Sequence changes in an antibody Fv modelled against a Micrarchaeota carrier domain-containing protein

The target is a carrier domain-containing protein from unclassified Candidatus Micrarchaeota, possibly one domain of it: MSNTTKLAGIITGILGVTEKELRDDRKVGEIPNWDSFNNLQIITSVEEAFGVHFTTDEIINAATYGDVKRLLEKHGVKMD

The starting binder is an antibody Fv with heavy and light variable domains: VH: DVQLQESGPGLVKPSQSLSLTCTVTGYSDTSDNEENWIRQFPGNELEWMGYISDGGGTRYNPSLKSRISITRDTSKNQFFLQLNPVTTEDTATYYCAREQILKGPLQYWGQGTLVTVSA VL: DIKMTQSPSLMSASPGEKVTMTCSASSSVRAIYWYQQKPRSSPKPWIYLAKRLASGVPARFSGSGSGTSYSLTISSMEAEDAATYYCQQAYKYGITFGAGTKLEIK

Predicted complex (target, then binder):
Amino acid sequence: MSNTTKLAGIITGILGVTEKELRDDRKVGEIPNWDSFNNLQIITSVEEAFGVHFTTDEIINAATYGDVKRLLEKHGVKMD
Amino acid sequence: DVQLQESGPGLVKPSQSLSLTCTVTGYSDTSDNEENWIRQFPGNELEWMGYISDGGGTRYNPSLKSRISITRDTSKNQFFLQLNPVTTEDTATYYCAREQILKGPLQYWGQGTLVTVSA
Amino acid sequence: DIKMTQSPSLMSASPGEKVTMTCSASSSVRAIYWYQQKPRSSPKPWIYLAKRLASGVPARFSGSGSGTSYSLTISSMEAEDAATYYCQQAYKYGITFGAGTKLEIK
Repeated sequence: MSNTTKLAGIITGILGVTEKELRDDRKVGEIPNWDSFNNLQIITSVEEAFGVHFTTDEIINAATYGDVKRLLEKHGVKMD
Repeated sequence: DVQLQESGPGLVKPSQSLSLTCTVTGYSDTSDNEENWIRQFPGNELEWMGYISDGGGTRYNPSLKSRISITRDTSKNQFFLQLNPVTTEDTATYYCAREQILKGPLQYWGQGTLVTVSA
Repeated sequence: DIKMTQSPSLMSASPGEKVTMTCSASSSVRAIYWYQQKPRSSPKPWIYLAKRLASGVPARFSGSGSGTSYSLTISSMEAEDAATYYCQQAYKYGITFGAGTKLEIK
């Protein structure tokens, strides 16, 4: 399983959406059910799954699905 | 340039329902907003009550979840609080406030409306 | 849930004095916000992300801290700084406010 597929599985599982909703340029506010509370759950689950720890600044500045991928790459996760 | 205004009755009897409206005016990019209700008790303690997101999802303070409902009318740029039933301990100033997802604290607050619960 | 404890509940300072007030969380939190509230007004965003001043906030204000322990500091007290200051945690169990620190001018 690729790391991109692993990330998508976490997010779709929490939000109850399909991968079609996860385009790199789509803003988190445009993706169904991605509110502030689910965002915290996504970030926490991603940190656990990939063994990383994001700073508060990194979390706040991740405005799109693509930004979350770039954040993982910044922390050494190869996203394929 | 976003403005929020609370409206509704200032006096409610115990065991009845409290209903408030927040009207939002001014320029808004509406895709990432969360509309909140916060109340301030006579001793100045603040309590977050809950929010509704642009997608219609709601989150409530667990202490209120059996009594609270937050809804919206997107055609009128309004959102609503219902708290049912109320007791005298629900006497407070009620604020509506807006947060944009991932952009900071509750940046826009209404002026507040005092609601007294009294027989 | 997370308990936010502010200390002291009431304090006063003379013009020019350094002021420090604290906000403690019952467990580690990811973000702390501070609000200033004056009588008959709604709270105003003051410091966000523990350290960043909101627009229009004088540079004499600063915030610090991490984990469970945070503070707001005024380097030199001015009369207009007399207000009640609230801390708020975000993103864990929803939103929780501290009980406030009332700051008075001597």

The site combines a loop bearing target Asp35 with helical surface that includes Ser36, Phe37, Leu40, Glu47 and Thr56 to Ile60. The heavy chain initially sits over the region around Asp35, while the light chain reaches Leu40, Glu47 and the stretch beginning at Thr56. Binder residues are marked heavy or light, and all others belong to the target. Numbering runs sequentially along each chain, without an antibody scheme.

The structures and the effect of every change are computed rather than measured. Each step is made on, and compared with, the best design so far, called the parent.

Step 1. Heavy S31M/I101A is predicted to be harmless. In CDR-H1, heavy Met31 only grazes Lys27, much as the serine grazes Gly29 and Glu30. In CDR-H3, heavy Ala101 gives up the isoleucine's packing against Asp35, but heavy Leu102 exchanges Val28 for Asp35 and Ser36, which may compensate. The parent is retained.

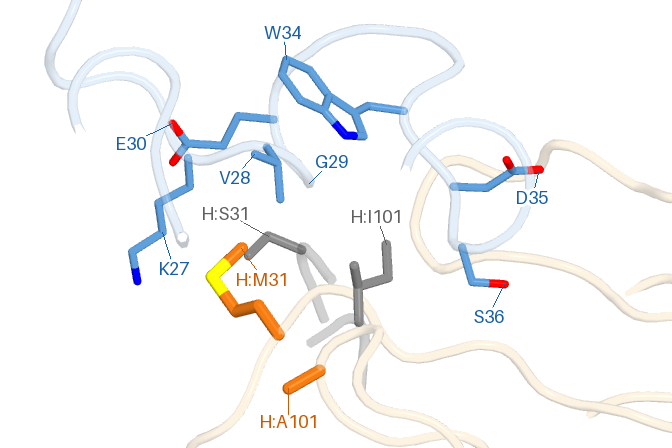
Heavy S31M/I101A near target Lys27, Gly29 and Asp35, with old side chains gray, new ones orange and target residues blue. Each close-up shows one of several predicted models, with close polar atoms joined by dashes; the text follows the consensus of the predictions, so the two can differ.

Step 2. Heavy R59G is predicted to weaken binding. The CDR-H2 arginine forms a salt bridge with Asp35, lies against Phe37 and hydrogen bonds to Asn38. Glycine has no side chain to do this, and the variant cannot be placed reliably on the target, suggesting that the arginine is an anchor. The change is dropped.

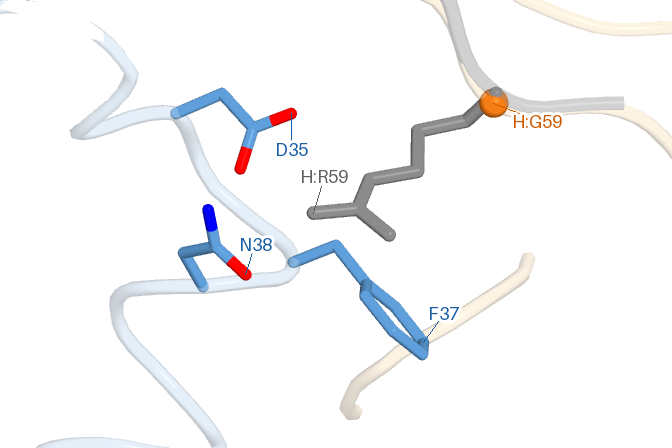
Heavy R59G laid onto the parent's pose beside target Asp35, Phe37 and Asn38.

Step 3. With heavy S31G, the modelled interaction is essentially unchanged. The serine only brushes Gly29 and Glu30, and glycine still brushes Gly29, so there is apparently little to lose here. Heavy Leu102 leaves Val28 without evident cost. The parent stays.

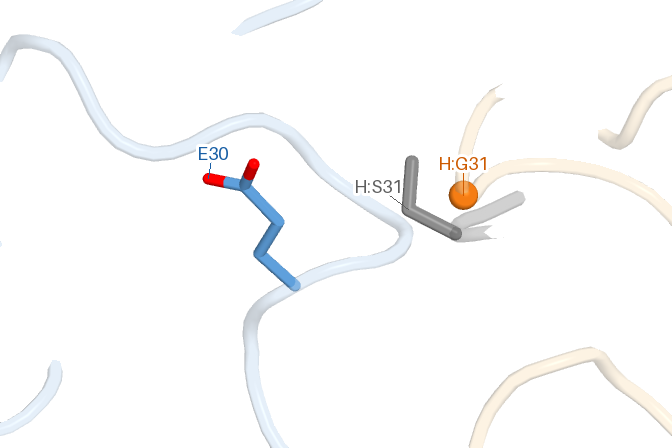
Heavy S31G beside target Glu30.

Step 4. Heavy E34Q/I101L is predicted to be tolerated. In CDR-H1, heavy Gln34 keeps the glutamate's hydrogen bonds to the side chain and backbone of Ser36 while removing a negative charge next to Asp35. Heavy Leu101 extends its packing from Asp35 to Trp34 and Ser36. These seemingly favorable contacts bring no net gain, and neither change is kept.

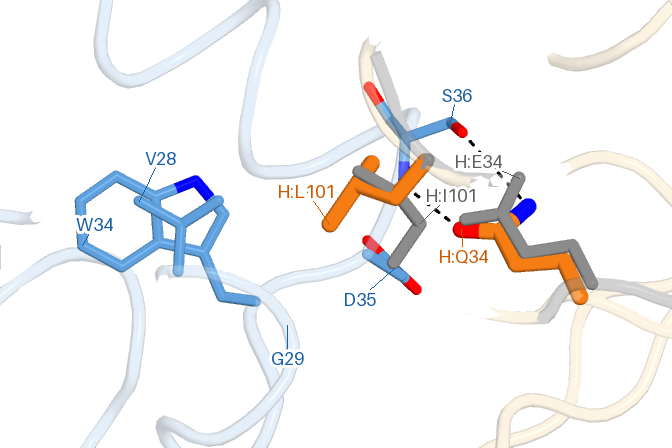
Heavy E34Q/I101L beside target Trp34, Asp35 and Ser36.

Step 5. Heavy S31W is predicted to strengthen binding. Where serine hardly reaches the target, the indole rests against Lys27, Gly29 and Ala63. Heavy Ile101 also gains Ser36, and heavy Leu102 gains Ile60 and Ala63. Since neither methionine nor glycine brings a gain here, a broad, rigid ring probably suits this patch. The variant becomes the parent.

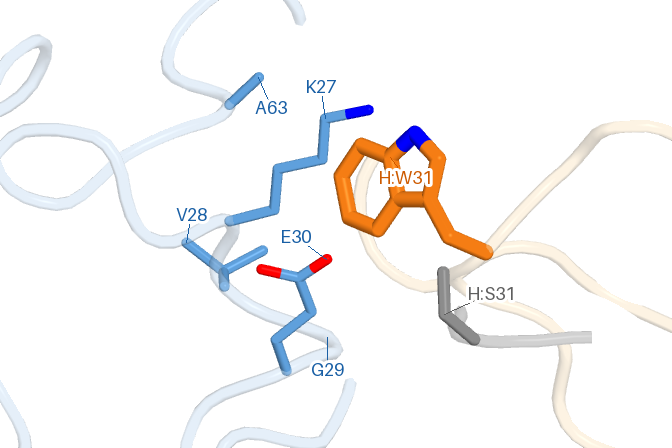
Heavy S31W beside target Lys27, Gly29 and Ala63.

Step 6. Heavy R59V is predicted to be harmful. The arginine's links to Asp35, Phe37 and Asn38 give way to an uncertain binding pose. A short, branched hydrophobic group fails to replace it, as does glycine, which points to a need for reach and polar bonding. The arginine stays.

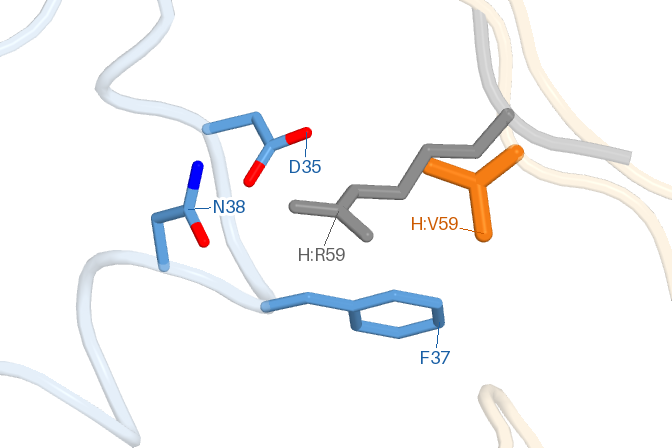
Heavy R59V beside target Asp35, Phe37 and Asn38.

Step 7. Heavy E99T leaves predicted binding about the same. The CDR-H3 glutamate hydrogen bonds to Ser36, which the shorter threonine scarcely reaches, and light Arg30 loses its bond to the Phe54 backbone. Neither bond appears decisive in this setting. The parent is unchanged.

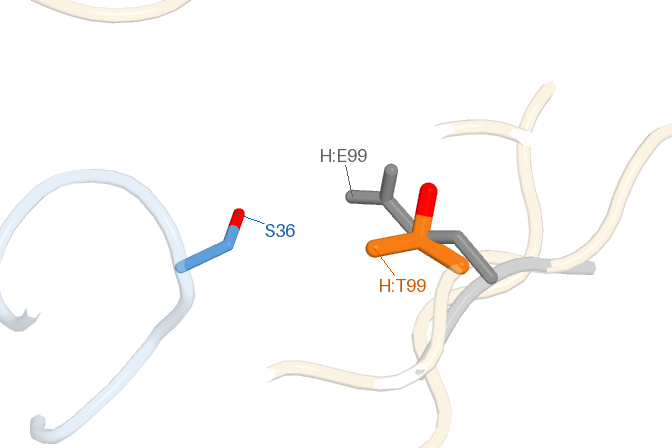
Heavy E99T beside target Ser36.

Step 8. Heavy E34I with light R52V/Y91K is predicted to be tolerated. Heavy Ile34 trades hydrogen bonds to Ser36 for packing against Asp35, while heavy Glu99 picks up the Ser36 backbone, perhaps compensating. In CDR-L2, light Val52 loses the arginine's salt bridge with Asp57 and contact with Ile60. In CDR-L3, light Lys91 meets Phe37 instead of Leu40, as heavy Trp48, Tyr51 and Arg59 leave that ring. The set is not kept.

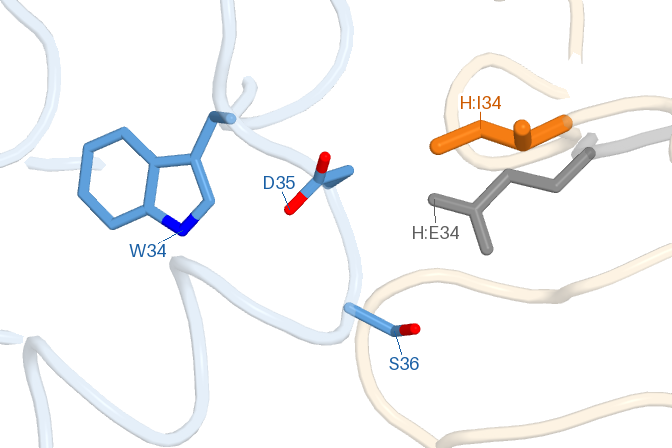
Heavy E34I beside target Trp34, Asp35 and Ser36.

Step 9. With heavy D54Y, the modelled interaction gets stronger. The CDR-H2 aspartate has no stable contact, and tyrosine only skims Gly29 and Glu30, so direct packing explains little. Removing a negative charge near Glu30 may help, as may a new hydrogen bond from heavy Tyr51 to Ser36, although heavy Leu102 loses Val28. The change is carried forward.

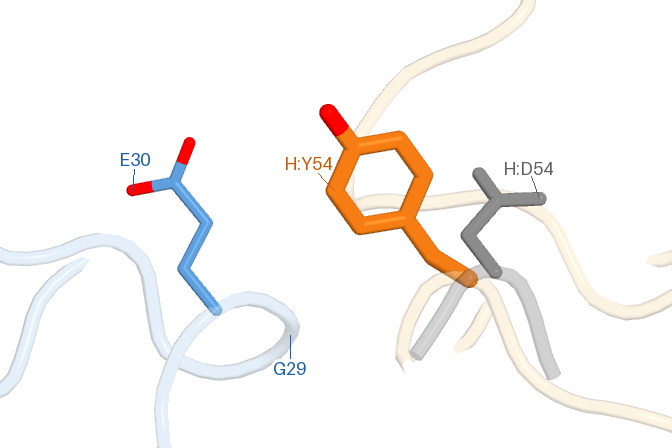
Heavy D54Y beside target Gly29 and Glu30.

Step 10. Heavy R59G, made on the new parent, is again predicted to be damaging. The contacts with Asp35, Phe37 and Asn38 vanish and the binder shifts. Light Ala90 and Ile95 now meet Phe37, but heavy Tyr51 loses its bond to Ser36 and light Arg30 its salt bridge with Glu47. The arginine thus seems to position both chains, and it is retained.

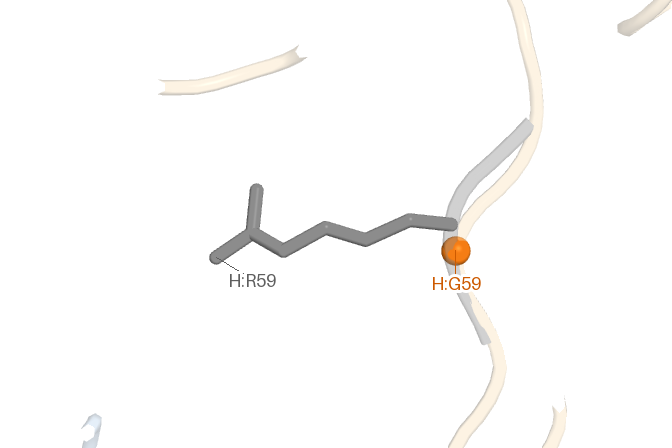
Heavy R59G with the parent laid onto the new pose and no target residue near enough to draw.

Step 11. Heavy I101F with light R52S/K92G is predicted to be advantageous. Heavy Phe101 covers Ser36 and Asn39 as well as Asp35, and heavy Tyr51 gains a bond to the Phe37 backbone, while heavy Glu99 loses its bond to Ser36. Light Ser52 gives up the Asp57 salt bridge, and light position 92 stays marginal. The added aromatic packing is a plausible cause, but no change is isolated. All three enter the parent.

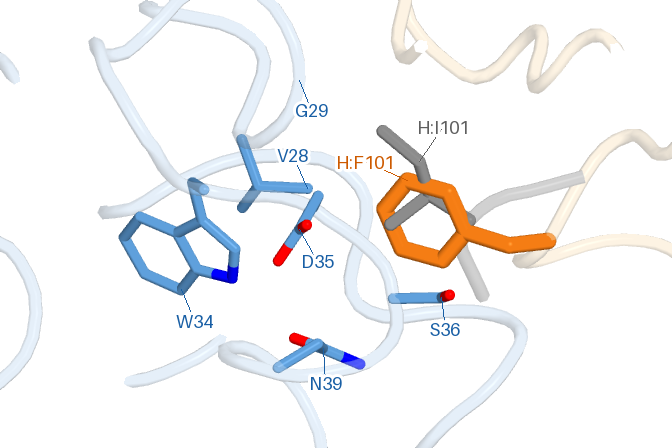
Heavy I101F beside target Asp35, Ser36 and Asn39.

Step 12. The light R30L variant is predicted to bind more weakly. In CDR-L1, leucine keeps the contact with Ile59 and the main-chain bond to Thr56, and adds Leu40. It loses the arginine's salt bridge with Glu47 and hydrogen bond to the Phe54 backbone, while heavy Trp48 and Tyr51 stop packing against Phe37. Hydrophobic contact apparently cannot replace these polar links. The parent stands.

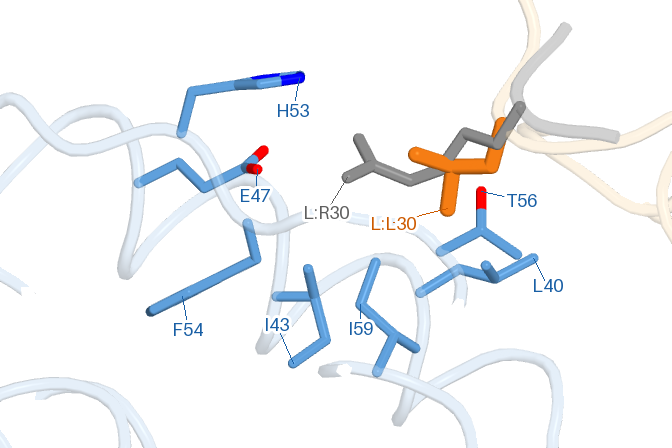
Light R30L beside target Leu40, Glu47, Phe54 and Ile59.

Step 13. Heavy R59K with light Y91R/Y93F is predicted to be harmful. Heavy Lys59 preserves the Asp35 salt bridge and Phe37 packing but not the Asn38 hydrogen bond. Light Arg91 lies more firmly against Leu40 than the tyrosine does, and light position 93 remains peripheral. Charge alone may be insufficient at heavy 59, though the light changes could also be responsible. None is kept.

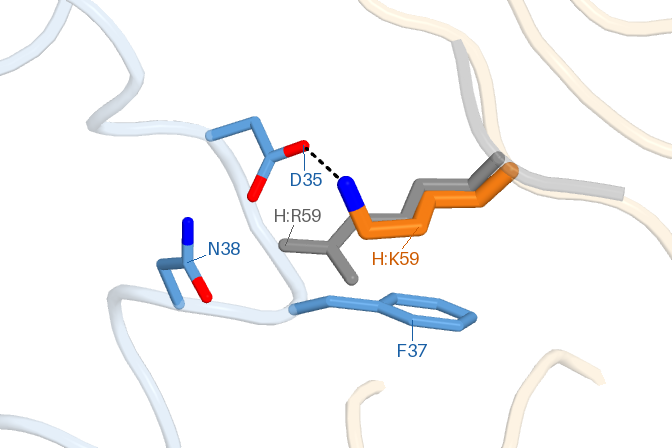
Heavy R59K beside target Asp35, Phe37 and Asn38.

Step 14. With light R30S/G92W/G94F, the modelled interaction gets much weaker. Light Ser30 loses the bonds to Glu47, Phe54 and Thr56 and the packing against Ile59. In CDR-L3, light Trp92 and Phe94 merely graze Leu40 and Phe37, like the glycines before them, and heavy Tyr51 loses the Phe37 backbone. Removing the arginine probably contributes, and replacing the glycines may strain the loop. The variant is discarded.

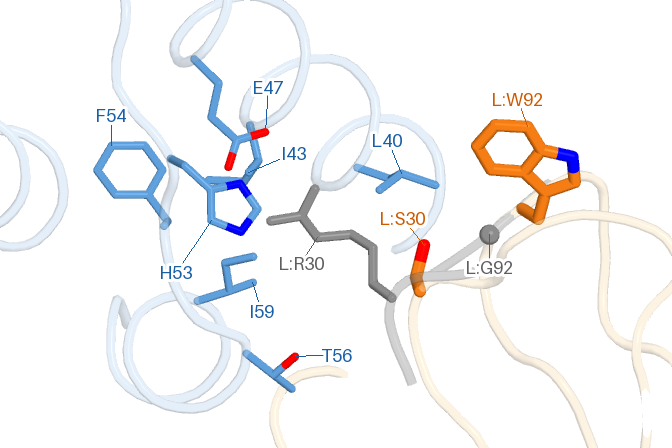
Light R30S/G92W beside target Leu40, Glu47, Phe54 and Thr56.

Step 15. The heavy K103M/P105L variant is predicted to bind more tightly. Neither original CDR-H3 residue holds a contact, but heavy Met103 settles against Leu40, Ile43 and Ile59, a hydrophobic patch likely to suit it better than lysine. Heavy Leu105 stays off the target, though losing proline may reshape the loop, so the credit cannot be divided. The binder repositions, with heavy Phe101 reaching Ile60 and heavy Trp48 and Tyr51 losing their packing against Phe37. Both changes are carried forward.

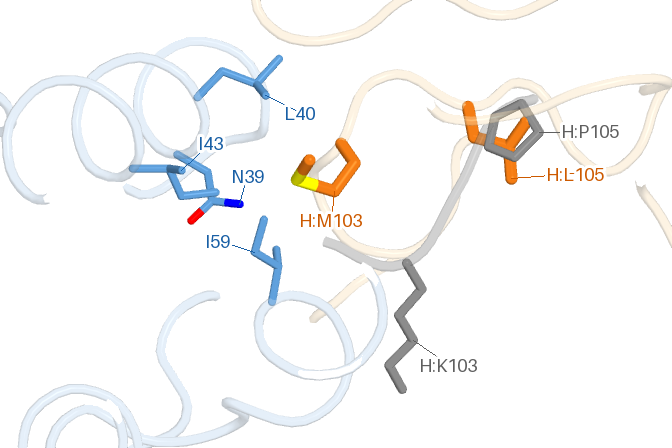
Heavy K103M/P105L near target Leu40, Ile43 and Ile59, with the preceding parent laid onto the new pose.

Step 16. Heavy W31S with light Y91L is predicted to weaken binding. Heavy Ser31 meets Gly29 and Glu30 but misses the tryptophan's contacts with Lys27, Val28 and Ala63. In this parent, light Tyr91 lies along Leu40, Gln41 and Thr44 and hydrogen bonds to Gln41 and Thr44, whereas leucine only brushes Leu40. Step 5 suggests the tryptophan matters, but the tyrosine's share is unresolved. Both aromatics stay.

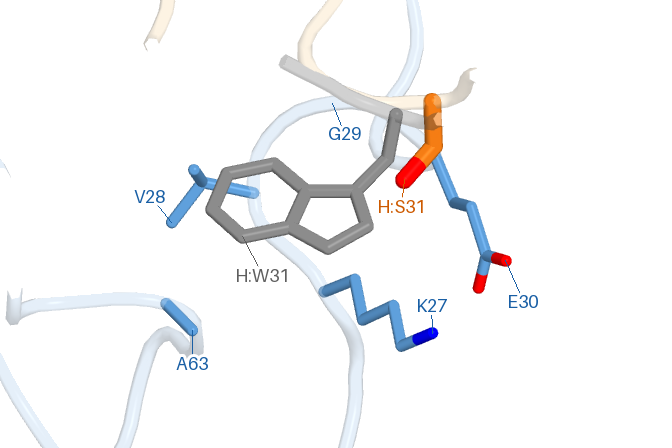
Heavy W31S beside target Lys27, Val28, Gly29 and Ala63.

Step 17. Heavy E34R is predicted to be severely damaging. The glutamate hydrogen bonds to Ser36 despite sitting near Asp35, and although a positive charge looks complementary, no dependable pose emerges with arginine. Glutamine and isoleucine are tolerated in earlier combinations, so arginine may be too long for the space or be repelled by heavy Arg59. The change is rejected.

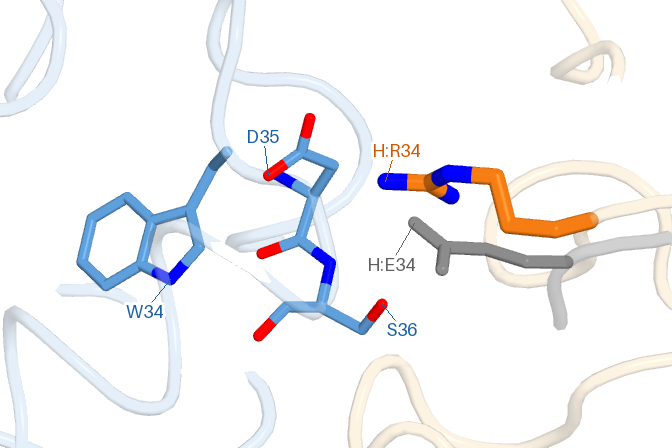
Heavy E34R beside target Trp34, Asp35 and Ser36.

Step 18. With heavy G55I and light R30L/I95L, the modelled interaction gets weaker. In CDR-H2, heavy Ile55 adds contact with Glu30 and Pro32, while light position 95 stays off the target. Light Leu30 meets Leu40 and Ile43 but gives up Thr44, Glu47 and Phe54, and heavy Met103 loses Ile43. As in step 12, the lost arginine is the likeliest cause. The parent is retained.

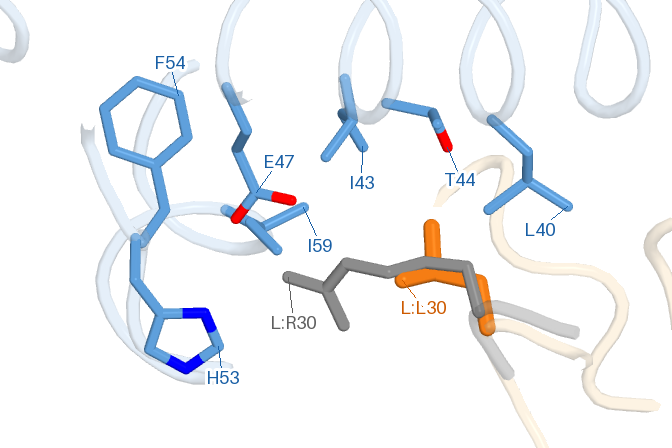
Light R30L beside target Leu40, Ile43, Glu47 and Phe54.

The best design comes from step 15 and carries heavy S31W/D54Y/I101F/K103M/P105L and light R52S/K92G. It is predicted to bind far more tightly than the start, with a confidently modelled interface.

Its sequence is: VH: DVQLQESGPGLVKPSQSLSLTCTVTGYSDTWDNEENWIRQFPGNELEWMGYISYGGGTRYNPSLKSRISITRDTSKNQFFLQLNPVTTEDTATYYCAREQFLMGLLQYWGQGTLVTVSA VL: DIKMTQSPSLMSASPGEKVTMTCSASSSVRAIYWYQQKPRSSPKPWIYLAKSLASGVPARFSGSGSGTSYSLTISSMEAEDAATYYCQQAYGYGITFGAGTKLEIK

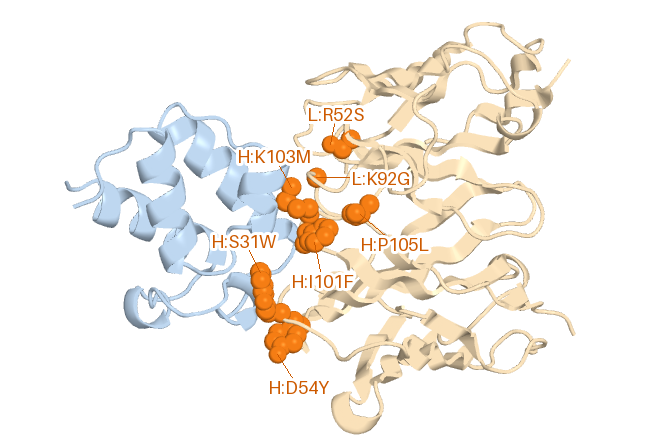
The final complex, with the target pale blue, the binder pale orange and side chains that differ from the start as orange spheres.

The predictions favor an arginine at heavy 59, paired with Asp35 and resting on Phe37, and another at light 30, reaching Glu47 and the Phe54 backbone. Heavy Glu34, Tyr51 and Glu99 supply hydrogen bonds around Ser36, although each glutamate appears replaceable by a modest neutral side chain. A broad aromatic ring is favored at heavy 31 against Lys27, Gly29 and Ala63, and tyrosine is preferred to aspartate at heavy 54 beside Glu30. With support only from combined changes, the models also favor heavy Phe101 against Ile60, heavy Met103 on the Leu40, Ile43 and Ile59 patch, and light Tyr91 along Gln41 and Thr44.

The predictions argue against small or hydrophobic replacements for either anchoring arginine, against arginine at heavy 34, and possibly against bulky rings at light 92 and 94. Charge pairing is not equally valuable everywhere, since the salt bridge from light 52 to Asp57 appears dispensable.